Client: The target is a bacterial GFO/IDH/MocA-like oxidoreductase domain-containing protein.

Target sequence: MKMIQVSFGSAKQNDPSNRFFSMDLAGGALLDIGTYALSFARYFLSEKPTEVLSTAKRYETGVDEQSGILLRNEKDEMAVVSLTFRAKMPKRGIVAYENGYLTVEDFPRADRATVTFTNGESEEITAGDTASALQYEIRDMEKSIENGENAISGLTEDVVEIMTKVRSDWGIEFPFEK

Starting minibinder: MSYRELSEAKLVEFYSNQINDIDGIPKSDPLRPRLARHLMDEIADAIKTGTPGARKEFEALYERARALL

Folding the sequences together gives this model.
Amino acid sequence: MKMIQVSFGSAKQNDPSNRFFSMDLAGGALLDIGTYALSFARYFLSEKPTEVLSTAKRYETGVDEQSGILLRNEKDEMAVVSLTFRAKMPKRGIVAYENGYLTVEDFPRADRATVTFTNGESEEITAGDTASALQYEIRDMEKSIENGENAISGLTEDVVEIMTKVRSDWGIEFPFEK
Amino acid sequence: MSYRELSEAKLVEFYSNQINDIDGIPKSDPLRPRLARHLMDEIADAIKTGTPGARKEFEALYERARALL
Repeated sequence: MKMIQVSFGSAKQNDPSNRFFSMDLAGGALLDIGTYALSFARYFLSEKPTEVLSTAKRYETGVDEQSGILLRNEKDEMAVVSLTFRAKMPKRGIVAYENGYLTVEDFPRADRATVTFTNGESEEITAGDTASALQYEIRDMEKSIENGENAISGLTEDVVEIMTKVRSDWGIEFPFEK
Repeated sequence: MSYRELSEAKLVEFYSNQINDIDGIPKSDPLRPRLARHLMDEIADAIKTGTPGARKEFEALYERARALL
């Protein structure tokens, strides 16, 4: 695996009283939609990222309304994550390998993915009767190919660490954190 | 509540949604127990590193995933 691209944009009503923009209600794109996007990225990263770079734009209330996050691990795998509450973006993950790339639309509830090979041919991977089953079908395929126990040890901890770091770098602290 | 605890609460929600989606797979489908076991492995790892409050939530999620078998 070489590169991950993940986007999640959900246009929220532009109203400072909206819960999504409220500091008192732990608003902001990172906490709300960033957990899903970072969980997707961490799922496909073979190990914990050791380099985390980011930038964010704050809404008038002080929460993060949008951001870009760049991840890199010791195996030189990279992920680029983009989040916004101010525009619609496809909920899309792209995972690039040497010989092709996987495209997943509407994660985590996606019911299909497309594999595109470097020769231009493509295949569709479909989940059974449920939308979220697709990510597990992809994981089972990867485990079978890599011939190893690729259970993602520490996914929750690693996502929490990334979120804590980037939030701290942005200087965002909720009133009730003391 | 710390930011870490808030982040963990969102991950609790994330795993809960996955359990609900697996619960929608027919019991006769062999995909259902396979997916439930994978999710149990992920949650078990989260239990090891969670804060005390989140660990209780992840333990409850683990039992919910196990009930899908």

Consultant: Every structure and binding outcome here is computed, not measured.

Client: The first round tries L39A, in the binder's second helix. What does the leucine touch, and how does the swap fare?

Consultant: The starting design has no reliable placement on the target, so its contacts are unknown. The variant ranks worse and is no easier to place. The start remains the reference, the best design so far, on which each new swap is made.

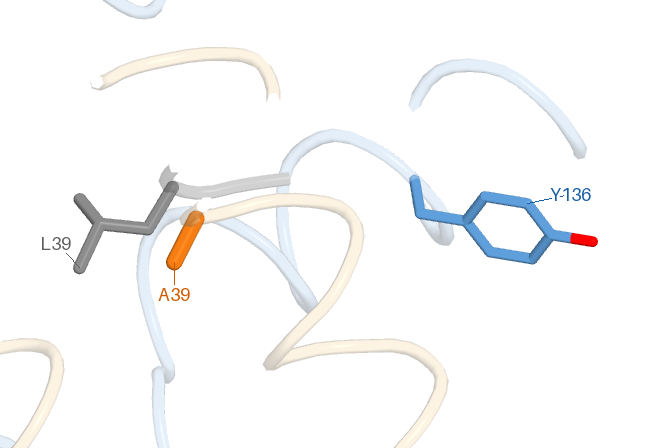
L39A near target Y136, with the old side chain in gray, the new one in orange and target residues in blue. The close-ups each come from a single predicted structure, whose polar contacts are dashed; the description keeps to bonds found in a majority of the models.

Client: What about L35E, a turn earlier in that helix?

Consultant: It underperforms in silico. A charge replaces a hydrophobic side chain, but with neither version confidently docked, no contact explains the result.

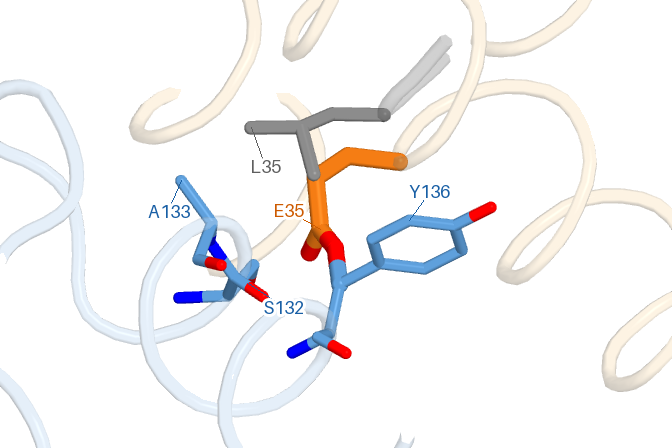
L35E with target S132, A133 and Y136.

Client: And H38V, also in the second helix?

Consultant: By the model, it is less likely to bind, and its position stays uncertain. Valine's branched side chain is a mediocre helix former, which might contribute.

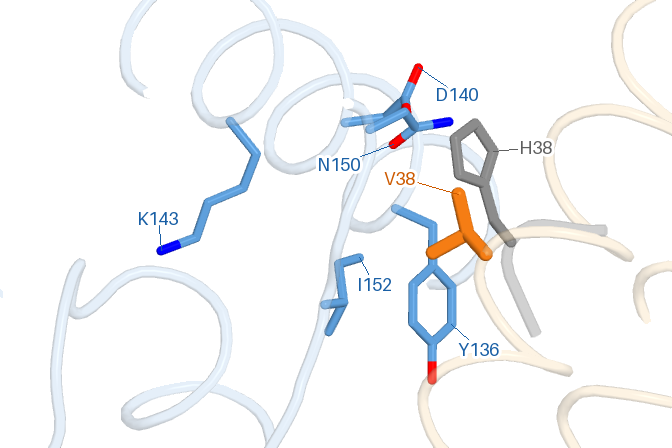
H38V with target Y136, D140 and I152.

Client: In the first helix, what does E13V do?

Consultant: It ranks below the start. It removes a negative charge, but there is no dependable interface from which to read a cause.

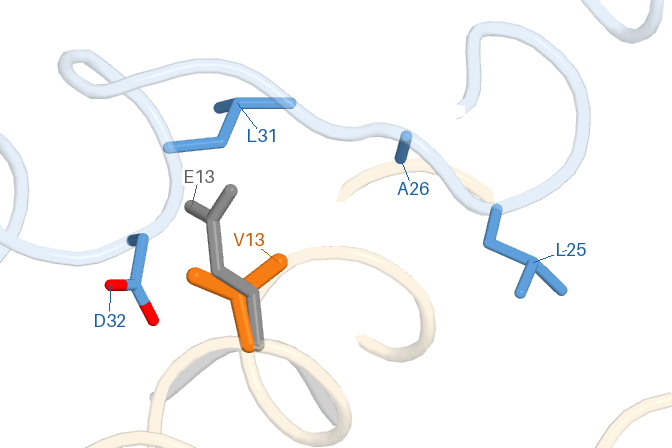
E13V near target A26, L31 and D32, with the old binder overlaid on the new pose.

Client: D45A removes a charge from the second helix. How does that go?

Consultant: The variant is predicted to bind more weakly. Alanine generally suits helices, and the still unresolved docking offers no explanation.

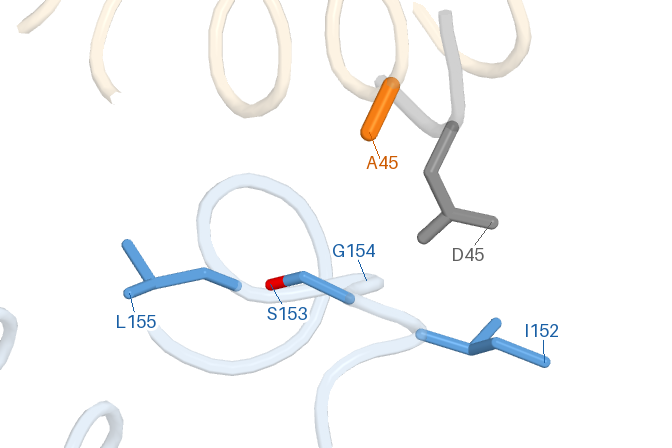
D45A with target I152, S153, G154 and L155.

Client: How about D21Y, putting an aromatic ring in the first helix?

Consultant: It underperforms, and the ring has no trustworthy partners to suggest why. The reference is still the unchanged start.

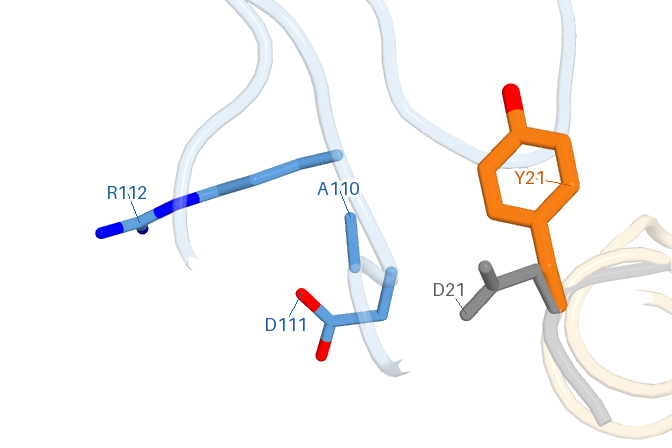
D21Y near target A110, D111 and R112, with the old binder overlaid on the new pose.

Client: And L11F, putting a ring earlier in the same helix?

Consultant: This ranks better and becomes the reference. The binder now has a confident placement, with F11 against target T35, T156, V159 and V160. The larger ring probably fills this mostly nonpolar patch between target helices more fully than leucine can.

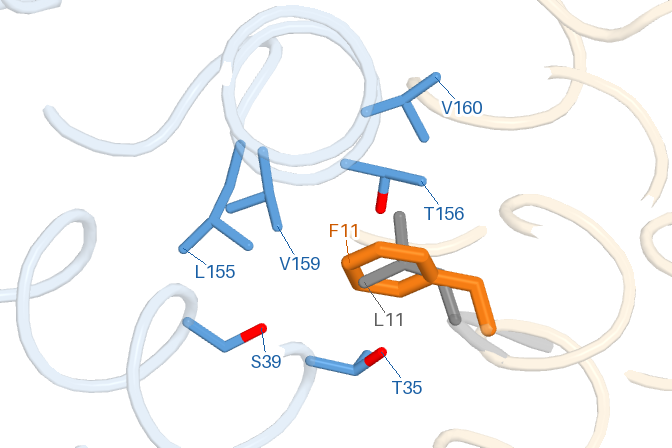
L11F among target T35, T156, V159 and V160.

Client: Next is L6K+F11L+I25Y. What do those positions touch?

Consultant: Binder L6, in the first helix, nestles against target A26, L31, F174 and F176. F11 holds the patch just described, and binder loop residue I25 meets target T130. The combination ranks far worse, loses its defined placement and is dropped. Undoing F11 and putting a charge into a hydrophobic cluster are both plausible causes, but this round cannot apportion blame.

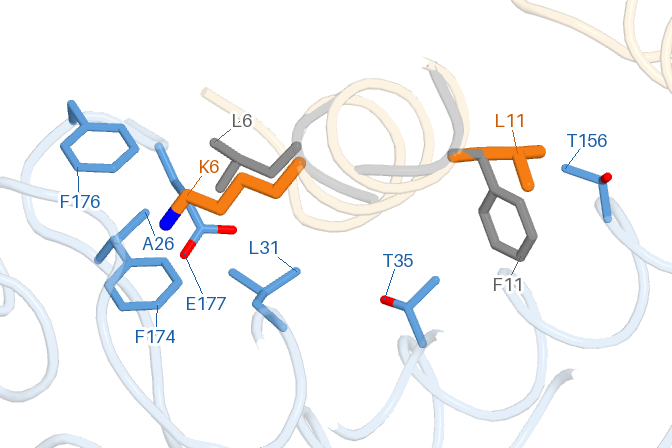
F11L and L6K near target L31, T35, T156, F174 and F176, with the variant overlaid on the earlier design's pose.

Client: What happens with S7D, in the first helix?

Consultant: Binder S7 rests against target V160. With aspartate the design is far less likely to bind, by the model, and can no longer be placed reliably. Burying a charge beside that valine is probably costly.

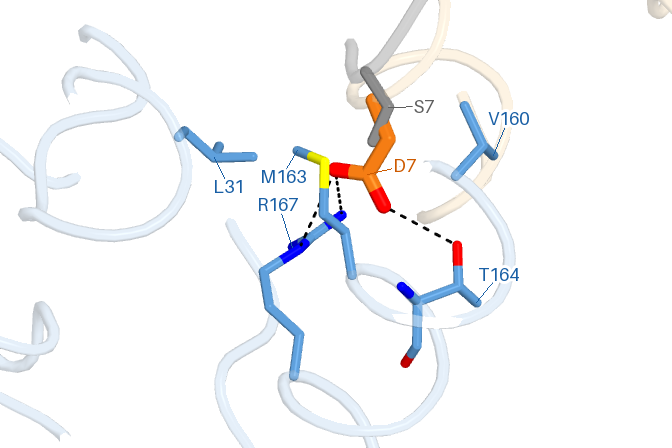
S7D with target L31, V160, M163 and R167.

Client: And S7V, replacing that same serine beside target V160?

Consultant: It outperforms the reference in silico and is carried forward. V7 reaches target M163 as well as V160, suggesting that a nonpolar side chain suits this surface. The gain comes even though binder F11 loses target V160 and binder M1 loses a backbone hydrogen bond to target F176.

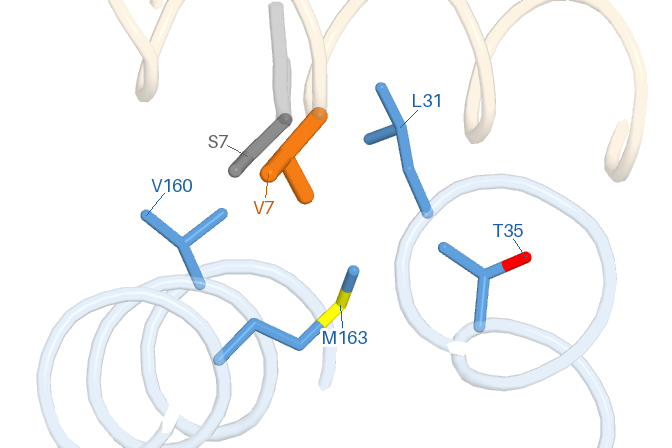
S7V with target L31, T35, V160 and M163.

Client: Back in the second helix, what about D45G?

Consultant: In the current reference, binder D45 hydrogen-bonds to target S153 and the backbone of G154. The glycine variant is predicted to bind more tightly and takes over as reference. G45 only grazes S153, while binder E42 gains contact with target I152. Removing the side chain may let the helix settle differently. D45A ranks worse, but in a design lacking F11 and V7, so the two rounds do not directly compare alanine with glycine.

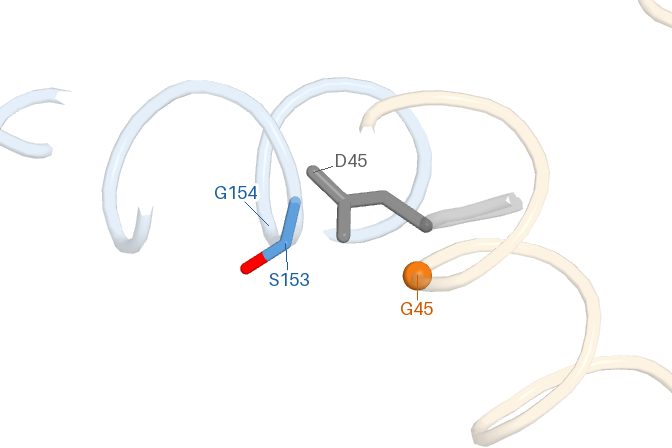
D45G beside target S153 and G154.

Client: How does V7T compare?

Consultant: Binder V7 lies against target V160 and M163, and replacing it with threonine ranks worse. T7 keeps both partners, while contacts shift elsewhere, including the loss of binder F14's contact with target P108. Threonine has nearly valine's shape, so the likely cost is a hydroxyl where a methyl meets nonpolar surface.

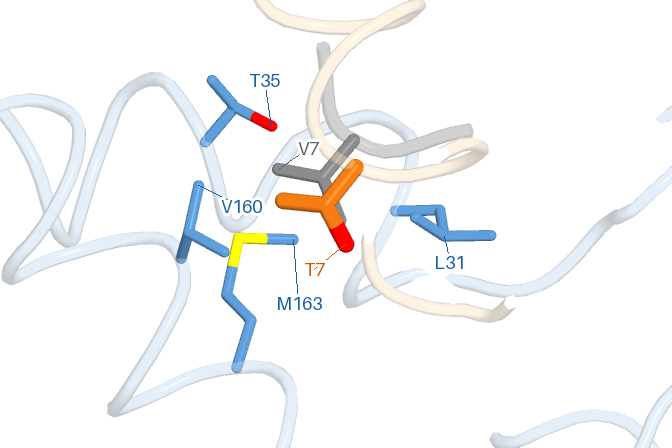
V7T with target L31, T35, V160 and M163.

Client: And V7I, at the same spot?

Consultant: It ranks about level, so valine stays. I7 also touches target V160 and M163, and binder D41 picks up target I152. The site seems to tolerate the extra carbon without rewarding it.

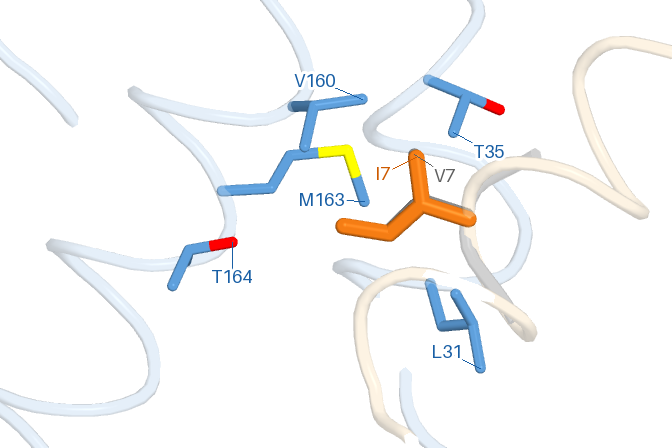
V7I with target V160, M163 and T164.

Client: What comes of F11Y+N17S+L31H?

Consultant: In the binder's first helix, F11 contacts target T156 and V159, and N17 just brushes target Y36. In the second, binder L31 leans on target A127. The trio underperforms in silico and is set aside.

Y11 keeps its partners, adds target T35 and L155, and hydrogen-bonds to target S39, which binder F14 no longer touches. Binder S17 hydrogen-bonds to target R109, and binder H31 scarcely reaches target E137. Binder Q18 and D21 also gain hydrogen bonds, to target Q135 and S132. These bonds may not repay the cost of stripping water from polar groups, though no single swap can be blamed.

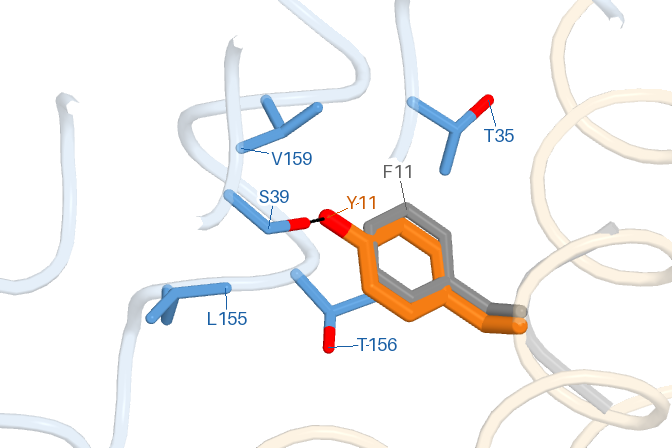
F11Y among target T35, S39, L155, T156 and V159.

Client: And F11Q+L31M+L35W?

Consultant: Binder F11 and L31 start with the same partners as before, while L35 has no consistent contact. The outcome is essentially a tie, leaving the reference unchanged.

Q11 hydrogen-bonds to target S39 and T156, M31 meets target E137, and W35 lies against target A133 and Y136. Binder E13 gains a hydrogen bond to target Y36, while binder T49 loses one to target E157. New packing at position 35 might offset the missing ring at 11, or glutamine may be an adequate substitute.

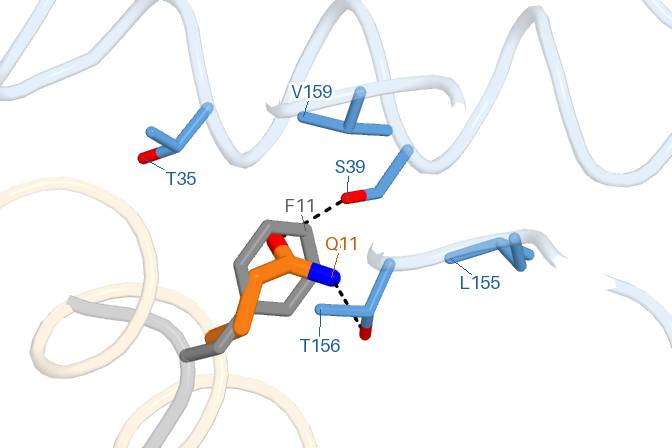
F11Q among target S39, T156 and V159.

Client: What does E42L do in the second helix?

Consultant: Binder E42 sits against target I152. With leucine the design is more likely to bind, by the model, and the swap is kept. L42 spans target I152 and L155, and binder F11 also reaches L155. Leucine probably matches these hydrophobic neighbours better than a carboxylate does.

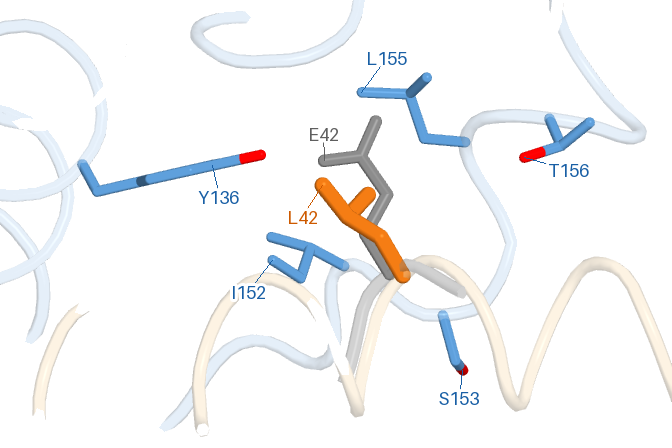
E42L with target Y136, I152 and L155.

Client: How about M1P+F14W+L35A?

Consultant: Binder M1, at the chain's tip, skims target F176, E177 and K178. F14, in the first helix, presses against target Y36, S39 and P108, and L35 still lacks a steady partner. The combination ranks better and becomes the reference.

P1 rests on target F176 and makes a backbone hydrogen bond with K178. W14 keeps the same partners with a larger ring, and A35 meets target Y136. Binder L31 gains target A133, while binder L6 loses target A26 and binder F11 loses target L155. A stiffer tip, a broader ring or a closer approach of the second helix could each help, but none is isolated.

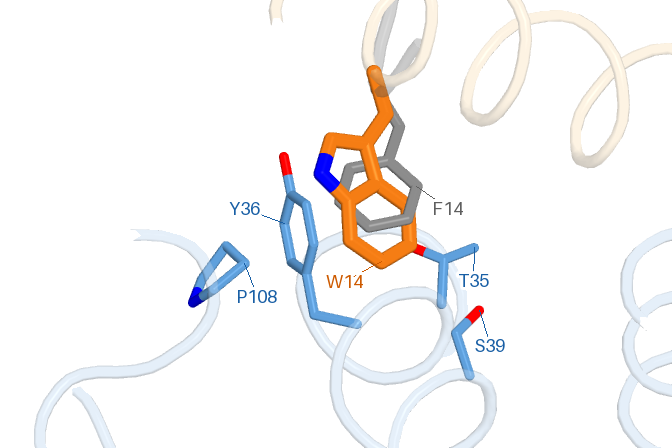
F14W with target T35, Y36, S39 and P108.

Client: Which design ranks best overall?

Consultant: The one carrying M1P+S7V+L11F+F14W+L35A+E42L+D45G. It ranks far better than the start, with a confident predicted interface.

Final sequence: PSYRELVEAKFVEWYSNQINDIDGIPKSDPLRPRAARHLMDLIAGAIKTGTPGARKEFEALYERARALL

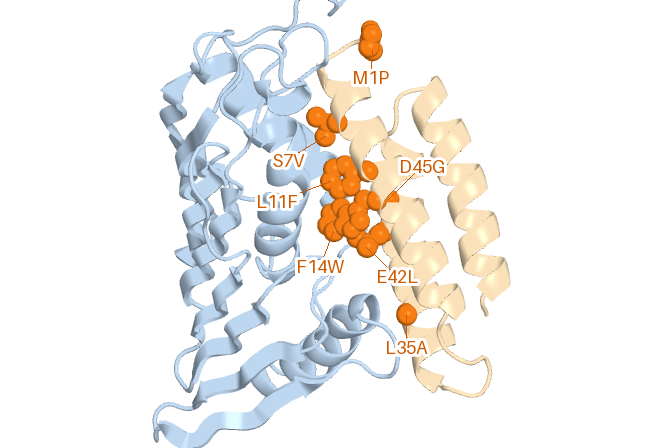
The whole final complex, with the target in pale blue, the binder in pale orange and side chains that differ from the start as orange spheres.

Client: So what does this target want from a binder?

Consultant: The predictions favor nonpolar packing from both binder helices. Single swaps support phenylalanine at 11 against target T156 and V159, valine or isoleucine at 7 against target V160 and M163, and leucine at 42 against target I152 and L155. They also favor glycine over aspartate at 45. Binder P1, W14 and A35 are supported only as a set.

Around that core, binder Y3 and L6 cover target F174, and binder H38 meets target Y43 and Y136. Modelled salt bridges join binder R4 to target E157, binder K10 to target D32, binder D21 to target R109, and binder R34 to target E137 and D140, though no round isolates their value in this interface.

The predictions argue against threonine and especially aspartate at 7, and against returning to leucine at 11 or glutamate at 42. They also caution against judging a design by its hydrogen bonds, since a variant can gain them and rank worse, or give them up and rank better.